Mutating an antibody against an ASCH domain-containing protein

The starting design is an antibody Fv that sits across a helix, two loops and a strand of its target, an ASCH domain-containing protein from Pseudomonadaceae. All structures here, and all verdicts on whether binding rises, falls or holds, are computed rather than measured.

Target sequence: MTTITLPDCAATAFAAEGITLICLPAAGAEPPAVPGEPITLNAAAPYGKTRQLGTAKVTSVMRARLESISDNDILAAGFPNWTRFSADWTTLHGAKGFAWDVDPEAWFIRIEVAA

Starting antibody: VH: QVQLQESGPGLVKPSETLSLTCTVSGGSISSGNYLWGWIRQPPGKGLEWIGSINIFGYAAYNPSLKSRVTISVDTSKNQFSLKMNSMTAADTAVYYCARLRRESPSSSSKFPRTYFDYWGQGTLVTVSS VL: QSALTQPPSVSGAPGQRVAISCTGSSAKIYFVFGVHWYQQLPRTAPKLLIYGNSERPSGVPDRFSGSQSGTSASLVITGLQPEDEADYFCQSFELSTVARVFGTGTKVTVL

The two are predicted to dock like this:
């Protein structure tokens, strides 16, 4: 089962209300998930570990440039604004060359809460 | 049909810890994708969300109460619980447990929607001073 | 703190129409996550009345309707009946504080 670790802001939003979008860097041609697939969502835990946050079902996967993300998509991903989204994105992905300011391609993974 | 019942002491002394349990019957706390929440209502006043937890033990809290609240879940007993430290007279209220339904996106909404679909009957907690 | 503001009370005669407003400081943040309404009859627990702005759960009469526009959500009761005398609370989610927020509450009085 595919496992995705959410950044803290998105994990907190998921736990309180939910999220409907996950964005990941597009490092290659292979999408990280496929429509219809159940996925495991993790969050950070103390001492450098991760823990299961929940499960979700993928509804669609699209490849697009990160800068195309809309304000509504940012909210759907669990971030209150662009500043928080871009800061967390760069913290998570910048060391691998996917900082937001290079406008990388990303996978836009739509999800729904698993039954 | 799912039913929720609060249990715990009705009287708490100032500075002590409130401990409440919600027992879920008519369904498994582990089935579906629900959150399990606590809400309180001071007599004659409005509703205040305390927090909620999922079955994996991941909780979210009202920021104004977060420093003194812990919610936990015990799936083997079909229960979830509330602990609230440092109780004062201002914490006197009816405490409700409730289930939160997590609604999937629809053609008319691309956003998550989470709401309280079942409530317990409530339990009055008085903090004597 | 962000709040959802409701009128403290509204009243109407049997058969009349009453409306309850629910207004947030930021409609964009509050209302994209939906507004839900709860009815609390005297000395009872709240009960879900409307969810997702306008959806009625099974068992809720169609004289209760909800809507959302701009910075405000509204609950409308048509054909007001004596048993509708209750407190009504709106509720939504505030993402910037990660807080679940109830409205201040409205007492409906049937004259």
């Amino acid at each position: 089962m595919t496992t995705i670790t959410l950044p803290d802001c998105a994990a907190t939003a998921f736990a309180a209300e939910g999220i409907t979008l996950i964005c990941l860097p597009a490092a290659g041609a292979e999408p990280p998930a496929v429509p219809g697939e159940p996925i495991t969502l993790n969050a950070a835990a103390p001492y450098g570990k991760t823990r299961q946050l929940g499960t979700a079902k993928v509804t669609s996967v699209m490849r697009a440039r990160l800068e195309s993300i809309s304000d509504n998509d940012i909210l759907a991903a669990g971030f209150p604004n662009w500043t928080r989204f871009s800061a967390d994105w760069t913290t998570l992905h910048g060391a691998k060359g996917f900082a937001w300011d290079v406008d990388p391609e990303a996978w836009f993974i739509r999800i729904e809460v698993a039954a | 049909q799912v039913q929720l019942q609060e249990s715990g002491p009705g009287l708490v002394k100032p500075s002590e810890t409130l401990s409440l349990t919600c027992t879920v019957s008519g369904g498994s706390i582990s089935s579906g994708n629900y959150l399990w929440g606590w809400i309180r209502q001071p007599p004659g006043k409005g509703l205040e969300w305390i927090g909620s937890i999922n079955i994996f033990g991941y909780a979210a809290y009202n920021p104004s109460l977060k420093s003194r609240v812990t919610i936990s879940v015990d799936t083997s007993k079909n229960q979830f619980s509330l602990k609230m430290n440092s109780m004062t007279a201002a914490d006197t209220a009816v405490y409700y447990c409730a289930r939160l339904r997590r609604e999937s996106p629809s053609s008319s909404s691309k956003f998550p929607r989470t709401y309280f679909d079942y409530w317990g009957q409530g339990t009055l907690v008085t903090v004597s001073s | 703190q962000s709040a959802l503001t409701q009128p403290p009370s509204v009243s109407g005669a049997p058969g009349q129409r009453v409306a309850i407003s629910c207004t947030g400081s930021s409609a964009k943040i509050y209302f994209v996550f939906g507004v839900h309404w709860y009815q609390q009859l005297p000395r009872t627990a709240p009960k879900l009345l409307i969810y997702g702005n306008s959806e009625r759960p099974s068992g809720v009469p169609d004289r209760f309707s909800g809507s959302q526009s701009g910075t405000s959500a509204s609950l409308v009761i048509t054909g007001l009946q004596p048993e509708d005398e209750a407190d009504y609370f709106c509720q939504s989610f505030e993402l910037s504080t990660v807080a679940r927020v109830f409205g201040t509450g409205t007492k409906v009085t049937v004259l």

Residues are numbered sequentially along each chain, not by an antibody convention. Heavy-chain CDR-H2 lies along the target strand at Arg51 to Gly54. CDR-H3 and light-chain CDR-L3 converge on the target loop around Glu17, and both also reach target Leu75. Each step is compared with the reference, the best design so far, which is initially this one.

The first step puts leucine in place of both heavy-chain Tyr58 and light-chain Phe93. The tyrosine, in CDR-H2, packs against target Ala15, Ala43, Arg51 and Leu53, and the phenylalanine, in CDR-L3, against target Ala16 and Glu17. Relative to the reference, predicted binding deteriorates sharply. No reliable pose emerges, so new contacts cannot be described, but losing both rings may leave too little surface to seat the antibody.

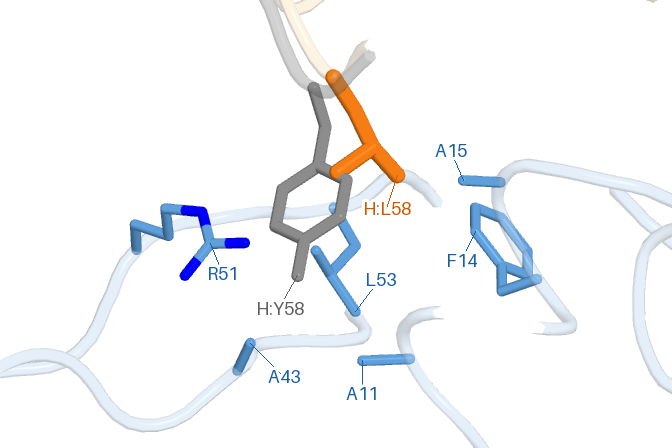
Leucine in place of heavy-chain Tyr58 near target Ala15, Ala43, Arg51 and Leu53, with the old side chain gray, the new one orange and target residues blue. Throughout, dashed lines are the polar contacts of just the one model drawn; the text counts only contacts that most of the models share.

The next step has isoleucine in place of heavy-chain Arg102 and asparagine in place of light-chain Lys28. The CDR-H3 arginine hydrogen-bonds to the backbone of target Phe14 and packs against target Val113, while the lysine only grazes target Asp71. On evaluation, the pair hurts predicted binding. Isoleucine keeps the Val113 contact, and asparagine makes no lasting one. The likelier cost is the Phe14 bond, which a hydrocarbon side chain cannot supply.

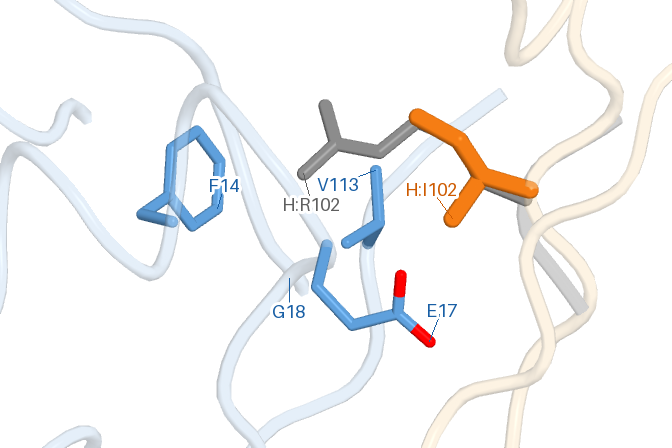
Isoleucine in place of heavy-chain Arg102, with target Phe14, Glu17 and Val113.

Now tryptophan stands in place of heavy-chain Tyr58, which reaches from target Ala15 to the strand, and histidine in place of light-chain Phe93, which covers target Ala16 and Glu17. This variant is expected to bind worse. Tryptophan gains a hydrogen bond to the backbone of target Gln52 but leaves Ala15. Histidine hydrogen-bonds to Glu17 but leaves Ala16. The new bonds apparently do not repay the lost nonpolar packing.

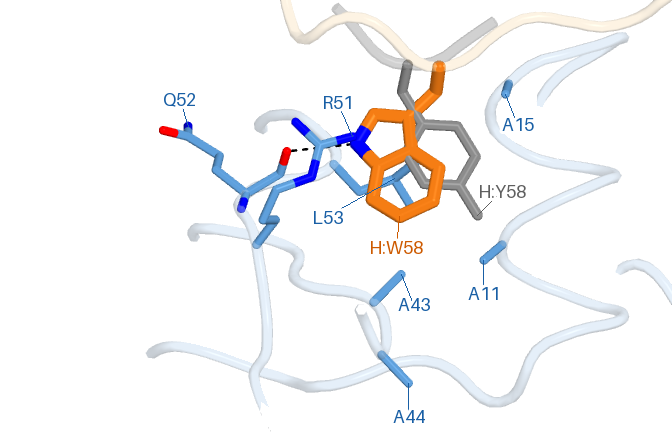
Tryptophan in place of heavy-chain Tyr58, with target Ala15, Ala43, Arg51, Gln52 and Leu53.

Another step tries tryptophan in place of heavy-chain Gly57, whose backbone hydrogen-bonds to target Arg51, and arginine in place of light-chain Phe93, the ring over target Ala16 and Glu17. So mutated, the antibody is predicted to bind far less strongly. The backbone bond survives, but arginine merely packs against Glu17, without a salt bridge, and leaves Ala16. Tryptophan may also strain a loop shaped around glycine.

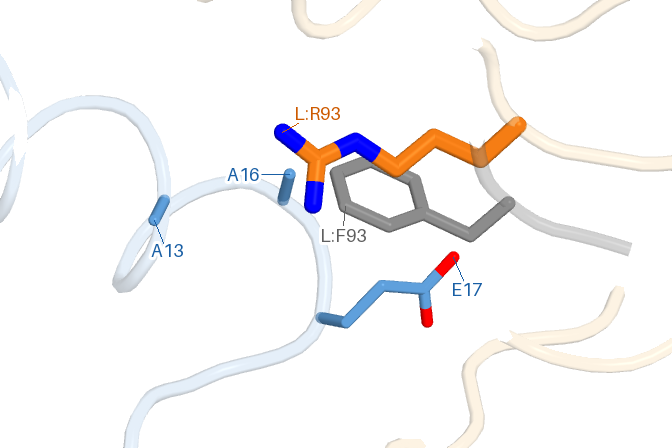
Arginine in place of light-chain Phe93, with target Ala13, Ala16 and Glu17.

The following step puts glutamine in place of heavy-chain Gly32, a CDR-H1 residue that just brushes target Ala115, and glycine in place of heavy-chain Ser104, which rests on target Glu112. Against the reference, predicted binding improves, and both mutations are carried forward. Glutamine hydrogen-bonds to target Thr55 and to the backbones of Thr55 and Ala114, and packs against target Gly54 and Val113. Gly104 makes no steady contact. An amide that both donates and accepts hydrogen bonds suits exposed backbone and plausibly explains the gain, though neither mutation is tested alone.

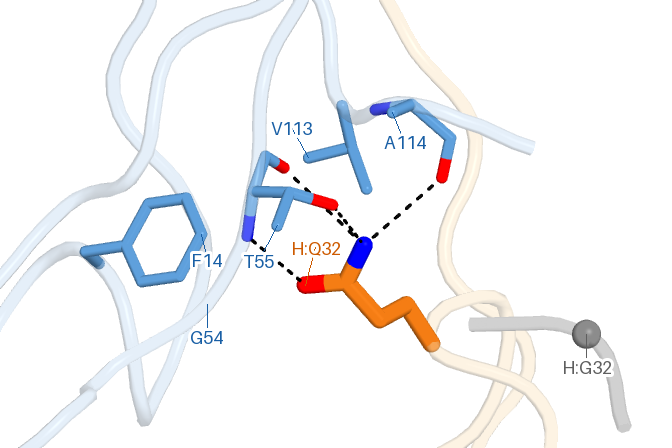
Glutamine in place of heavy-chain Gly32, with target Gly54, Thr55, Val113 and Ala114, the old antibody overlaid on the new pose.

On this new reference, tryptophan goes in place of heavy-chain Phe56 and isoleucine in place of light-chain Leu95. The phenylalanine lies on target Gln52 to Gly54, its backbone bonded to target Arg51. The leucine packs against target Leu75 and Gly78 to Pro80. Evaluation predicts that these mutations hurt binding. Both new side chains keep the same packing partners, but the Arg51 bond disappears, perhaps because the larger ring shifts the loop.

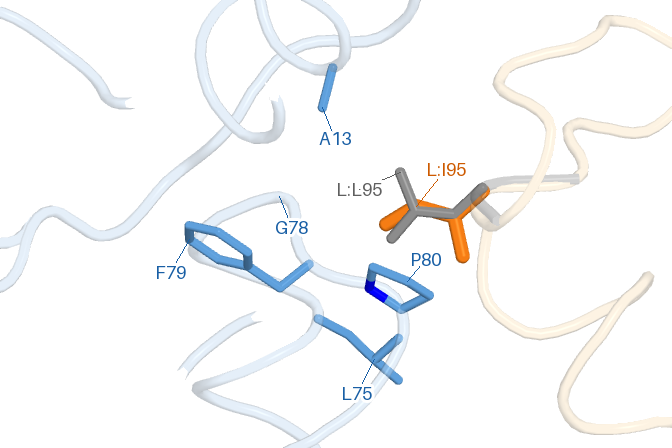
Isoleucine in place of light-chain Leu95, with target Leu75, Gly78, Phe79 and Pro80.

Next come arginine in place of heavy-chain Gln32, which bonds to target Thr55 and Ala114, and phenylalanine in place of light-chain Arg100. That CDR-L3 arginine forms a salt bridge with target Glu17 and a hydrogen bond to the backbone of target Ala16. The variant is modelled as binding worse. Arg32 trades the glutamine's partners for target Ala115, while Phe100 packs against Ala16 and Glu17 but cannot pair with the charge. Either loss could account for the decline.

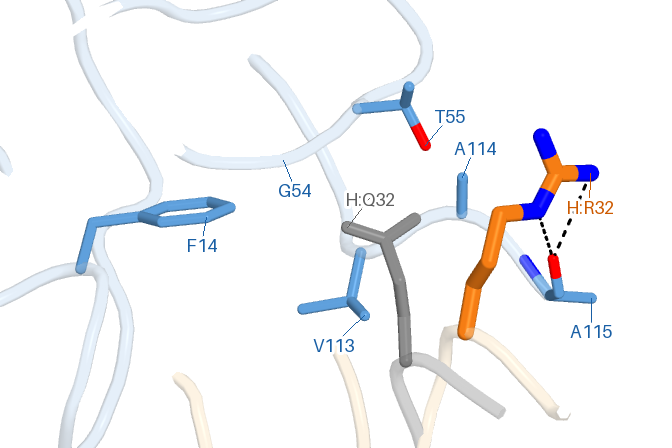
Arginine in place of heavy-chain Gln32, with target Thr55, Val113, Ala114 and Ala115.

A further step has phenylalanine in place of heavy-chain Leu35, which touches target Ala16 from CDR-H1, and leucine in place of heavy-chain Phe56, which lies along the target strand. With this exchange, the antibody is expected to bind much less strongly. Its pose is too uncertain to read contacts from. Crowding near Ala16 and poorer coverage of the strand are both possible causes.

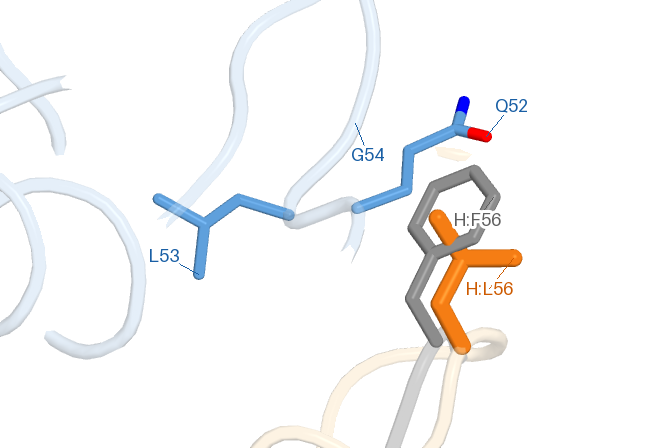
Leucine in place of heavy-chain Phe56, with target Gln52, Leu53 and Gly54.

Isoleucine is then tried in place of heavy-chain Thr114, with arginine in place of light-chain Val98. The CDR-H3 threonine hydrogen-bonds to target Glu17 through both backbone and side chain, and the valine packs against target Thr12. Compared with the reference, predicted binding deteriorates greatly. Arginine gains a salt bridge with Glu17 and bonds to the backbones of target Cys9 and Gly78. However, isoleucine only packs against Glu17, and light-chain Leu95 loses target Gly78 and Phe79. The new bonds seem to come at the expense of the existing fit.

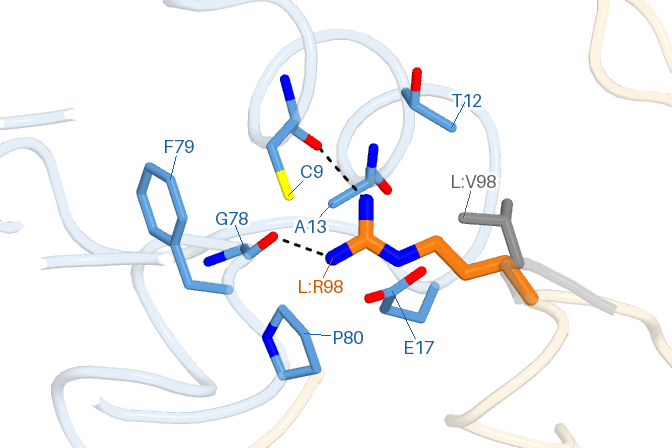
Arginine in place of light-chain Val98, with target Cys9, Thr12, Glu17 and Gly78.

The next pair is phenylalanine in place of heavy-chain Arg102, bonded to the backbone of target Phe14, and threonine in place of light-chain Arg100, bonded to target Ala16 and Glu17. When evaluated, it badly hurts predicted binding. The antibody adopts a different pose, with Phe102 against target Thr90, Gly94 and Ala95 and with Thr100 making no steady contact. The arginines may help fix the original orientation.

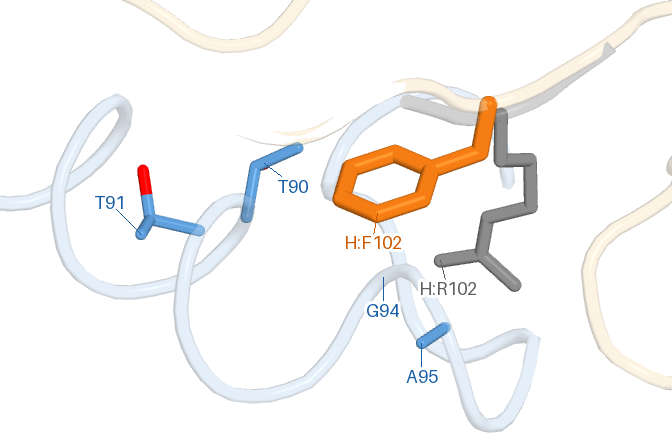
Phenylalanine in place of heavy-chain Arg102, with target Thr90, Gly94 and Ala95, the old antibody overlaid on the new pose.

The same partners of target Phe14 and Glu17 are varied again, with lysine in place of heavy-chain Arg102 and isoleucine in place of light-chain Arg100. This variant is predicted to bind far worse. Lysine only skims Phe14 and nearby residues, and isoleucine finds no stable partner. Positive charge alone does not preserve the Phe14 bond, which may need arginine's longer reach, and the lost salt bridge probably adds to the cost.

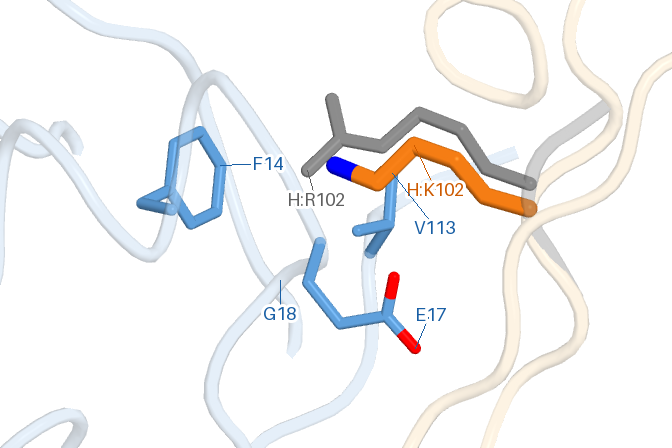
Lysine in place of heavy-chain Arg102, with target Phe14, Glu17, Gly18 and Val113.

Within CDR-H2, histidine now goes in place of heavy-chain Asn54, which hydrogen-bonds to the backbone of target Leu53, and leucine in place of heavy-chain Phe56, which covers target Gln52 to Gly54. If mutated this way, the antibody is expected to bind far less strongly. Histidine hardly reaches Leu53, and leucine loses Gly54 and the backbone bond to target Arg51. Heavy-chain Gln32 also lets go of target Thr55, suggesting that the contacts along this strand support one another.

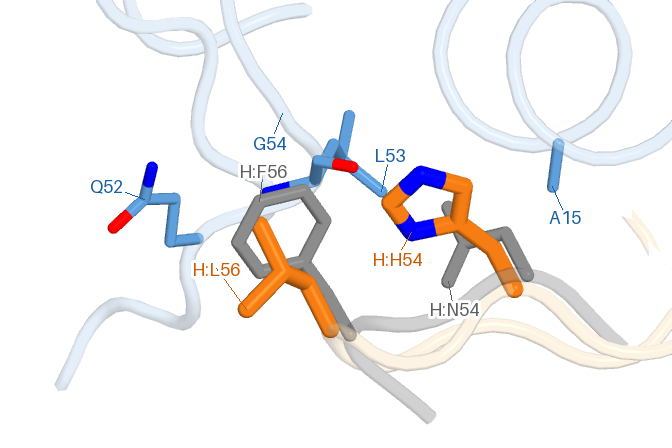
Leucine in place of heavy-chain Phe56 and histidine in place of heavy-chain Asn54, with target Gln52, Leu53 and Gly54.

The step after has methionine in place of heavy-chain Leu35 and aspartate in place of heavy-chain Ala60, both of which touch target Ala16. Relative to the reference, computed binding deteriorates. Both replacements still touch Ala16, but heavy-chain Tyr58 loses target Ala11 and Ala43. Aspartate may be costly to bury against a methyl group, although its effect cannot be separated from methionine's.

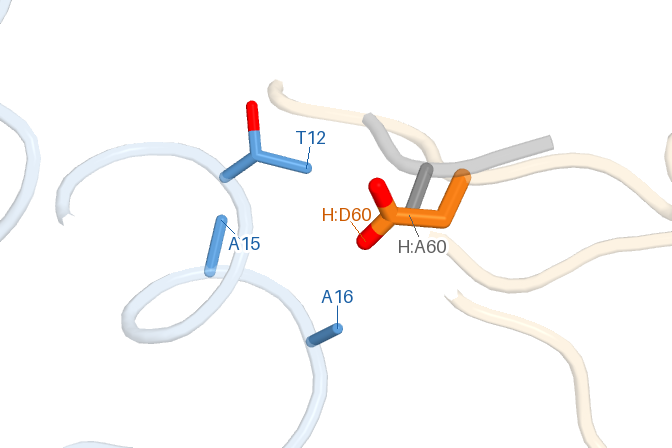
Aspartate in place of heavy-chain Ala60, with target Thr12, Ala15 and Ala16.

Then valine is placed in heavy-chain position 58, replacing the tyrosine that spans target Ala11, Ala15, Ala43, Arg51 and Leu53, with tyrosine in place of light-chain Phe93 over target Ala16 and Glu17. Evaluation predicts that this hurts binding severely. Tyr93 keeps the old contacts, but valine retains only Leu53, and heavy-chain Phe56 and Gly57 lose their backbone bonds to Arg51. Valine is probably too short to bridge helix and strand.

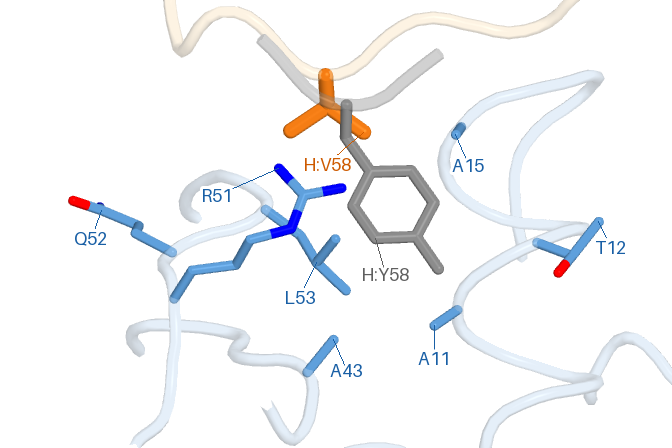
Valine in place of heavy-chain Tyr58, with target Ala11, Ala15, Ala43, Arg51 and Leu53.

Another step puts asparagine in place of heavy-chain Ile55, in CDR-H2, and phenylalanine in place of heavy-chain Tyr115, in CDR-H3. Neither original residue touches the target steadily. The variant is predicted to bind better and becomes the reference. The replacements make no steady contact either, and heavy-chain Ala60 and light-chain Val32 lose target Ala16 and Leu75, respectively. The contacts do not explain this gain.

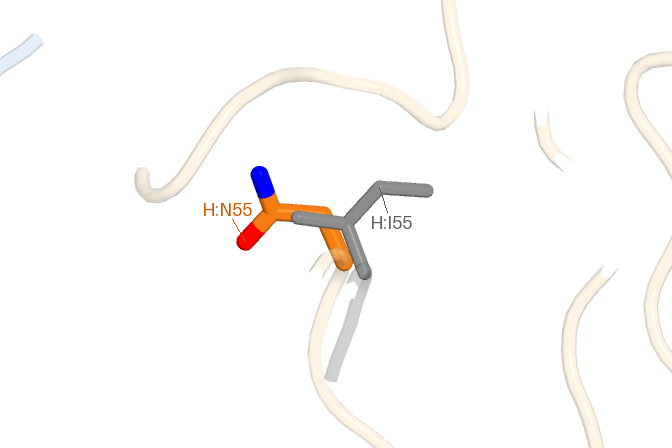
Asparagine in place of heavy-chain Ile55, with no target residue close enough to draw.

From that reference, asparagine goes in place of heavy-chain Phe56, on the target strand, and leucine in place of light-chain Phe33, which packs against target Glu17 from CDR-L1. So changed, the antibody is predicted to bind much less strongly. Asparagine hydrogen-bonds to the backbone of target Leu53 but gives up Arg51, Gln52 and Gly54. Leu33 keeps Glu17, while light-chain Leu95 leaves target Gly78 to Pro80. A small amide seems a poor substitute for a ring lying along the strand.

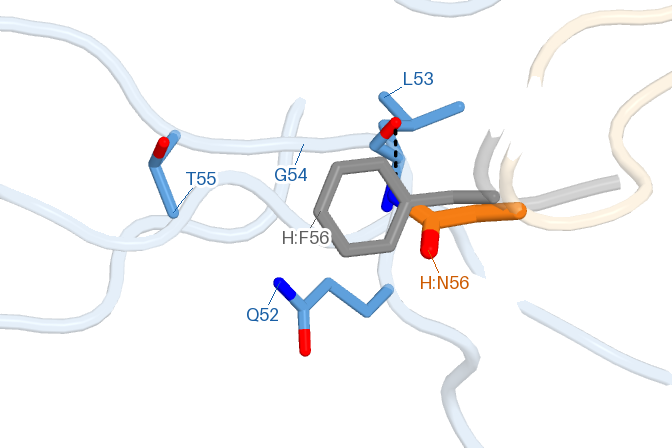
Asparagine in place of heavy-chain Phe56, with target Gln52, Leu53, Gly54 and Thr55.

The best design overall carries heavy-chain Gln32, Asn55, Gly104 and Phe115, with the light chain unchanged. It is predicted to bind better than the starting design, and its interface is modelled with confidence.

Final antibody: VH: QVQLQESGPGLVKPSETLSLTCTVSGGSISSQNYLWGWIRQPPGKGLEWIGSINNFGYAAYNPSLKSRVTISVDTSKNQFSLKMNSMTAADTAVYYCARLRREGPSSSSKFPRTFFDYWGQGTLVTVSS VL: QSALTQPPSVSGAPGQRVAISCTGSSAKIYFVFGVHWYQQLPRTAPKLLIYGNSERPSGVPDRFSGSQSGTSASLVITGLQPEDEADYFCQSFELSTVARVFGTGTKVTVL

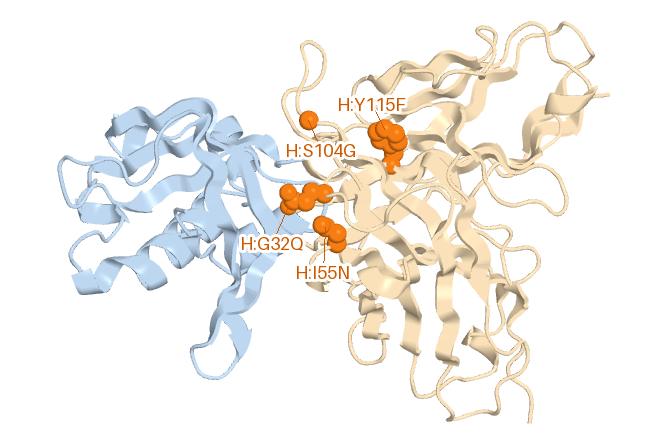
The final complex, with the target pale blue, the antibody pale orange and side chains that differ from the start as orange spheres.

Because the mutations come in pairs, preferences at single positions remain inferences. Along the target strand from Arg51 to Thr55, the predictions favor amides at heavy-chain 32 and 54 to bond with exposed backbone, phenylalanine at 56 and glycine at 57. They favor tyrosine at heavy-chain 58 to span the strand and the target's alanine-rich helix. Around target Glu17, they favor arginine at light-chain 100 for the salt bridge, threonine at heavy-chain 114 for hydrogen bonds, and phenylalanine at light-chain 33 and 93 for packing. Arginine at heavy-chain 102 suits the backbone of target Phe14, while heavy-chain Phe111 and light-chain Leu95 provide nonpolar cover from target Asn72 to Pro80. The predictions disfavor shrinking or enlarging the CDR-H2 rings, replacing the polar partners of Glu17 and Phe14 with hydrocarbon, placing an acid against target Ala16, and gaining a new bond at the expense of established packing.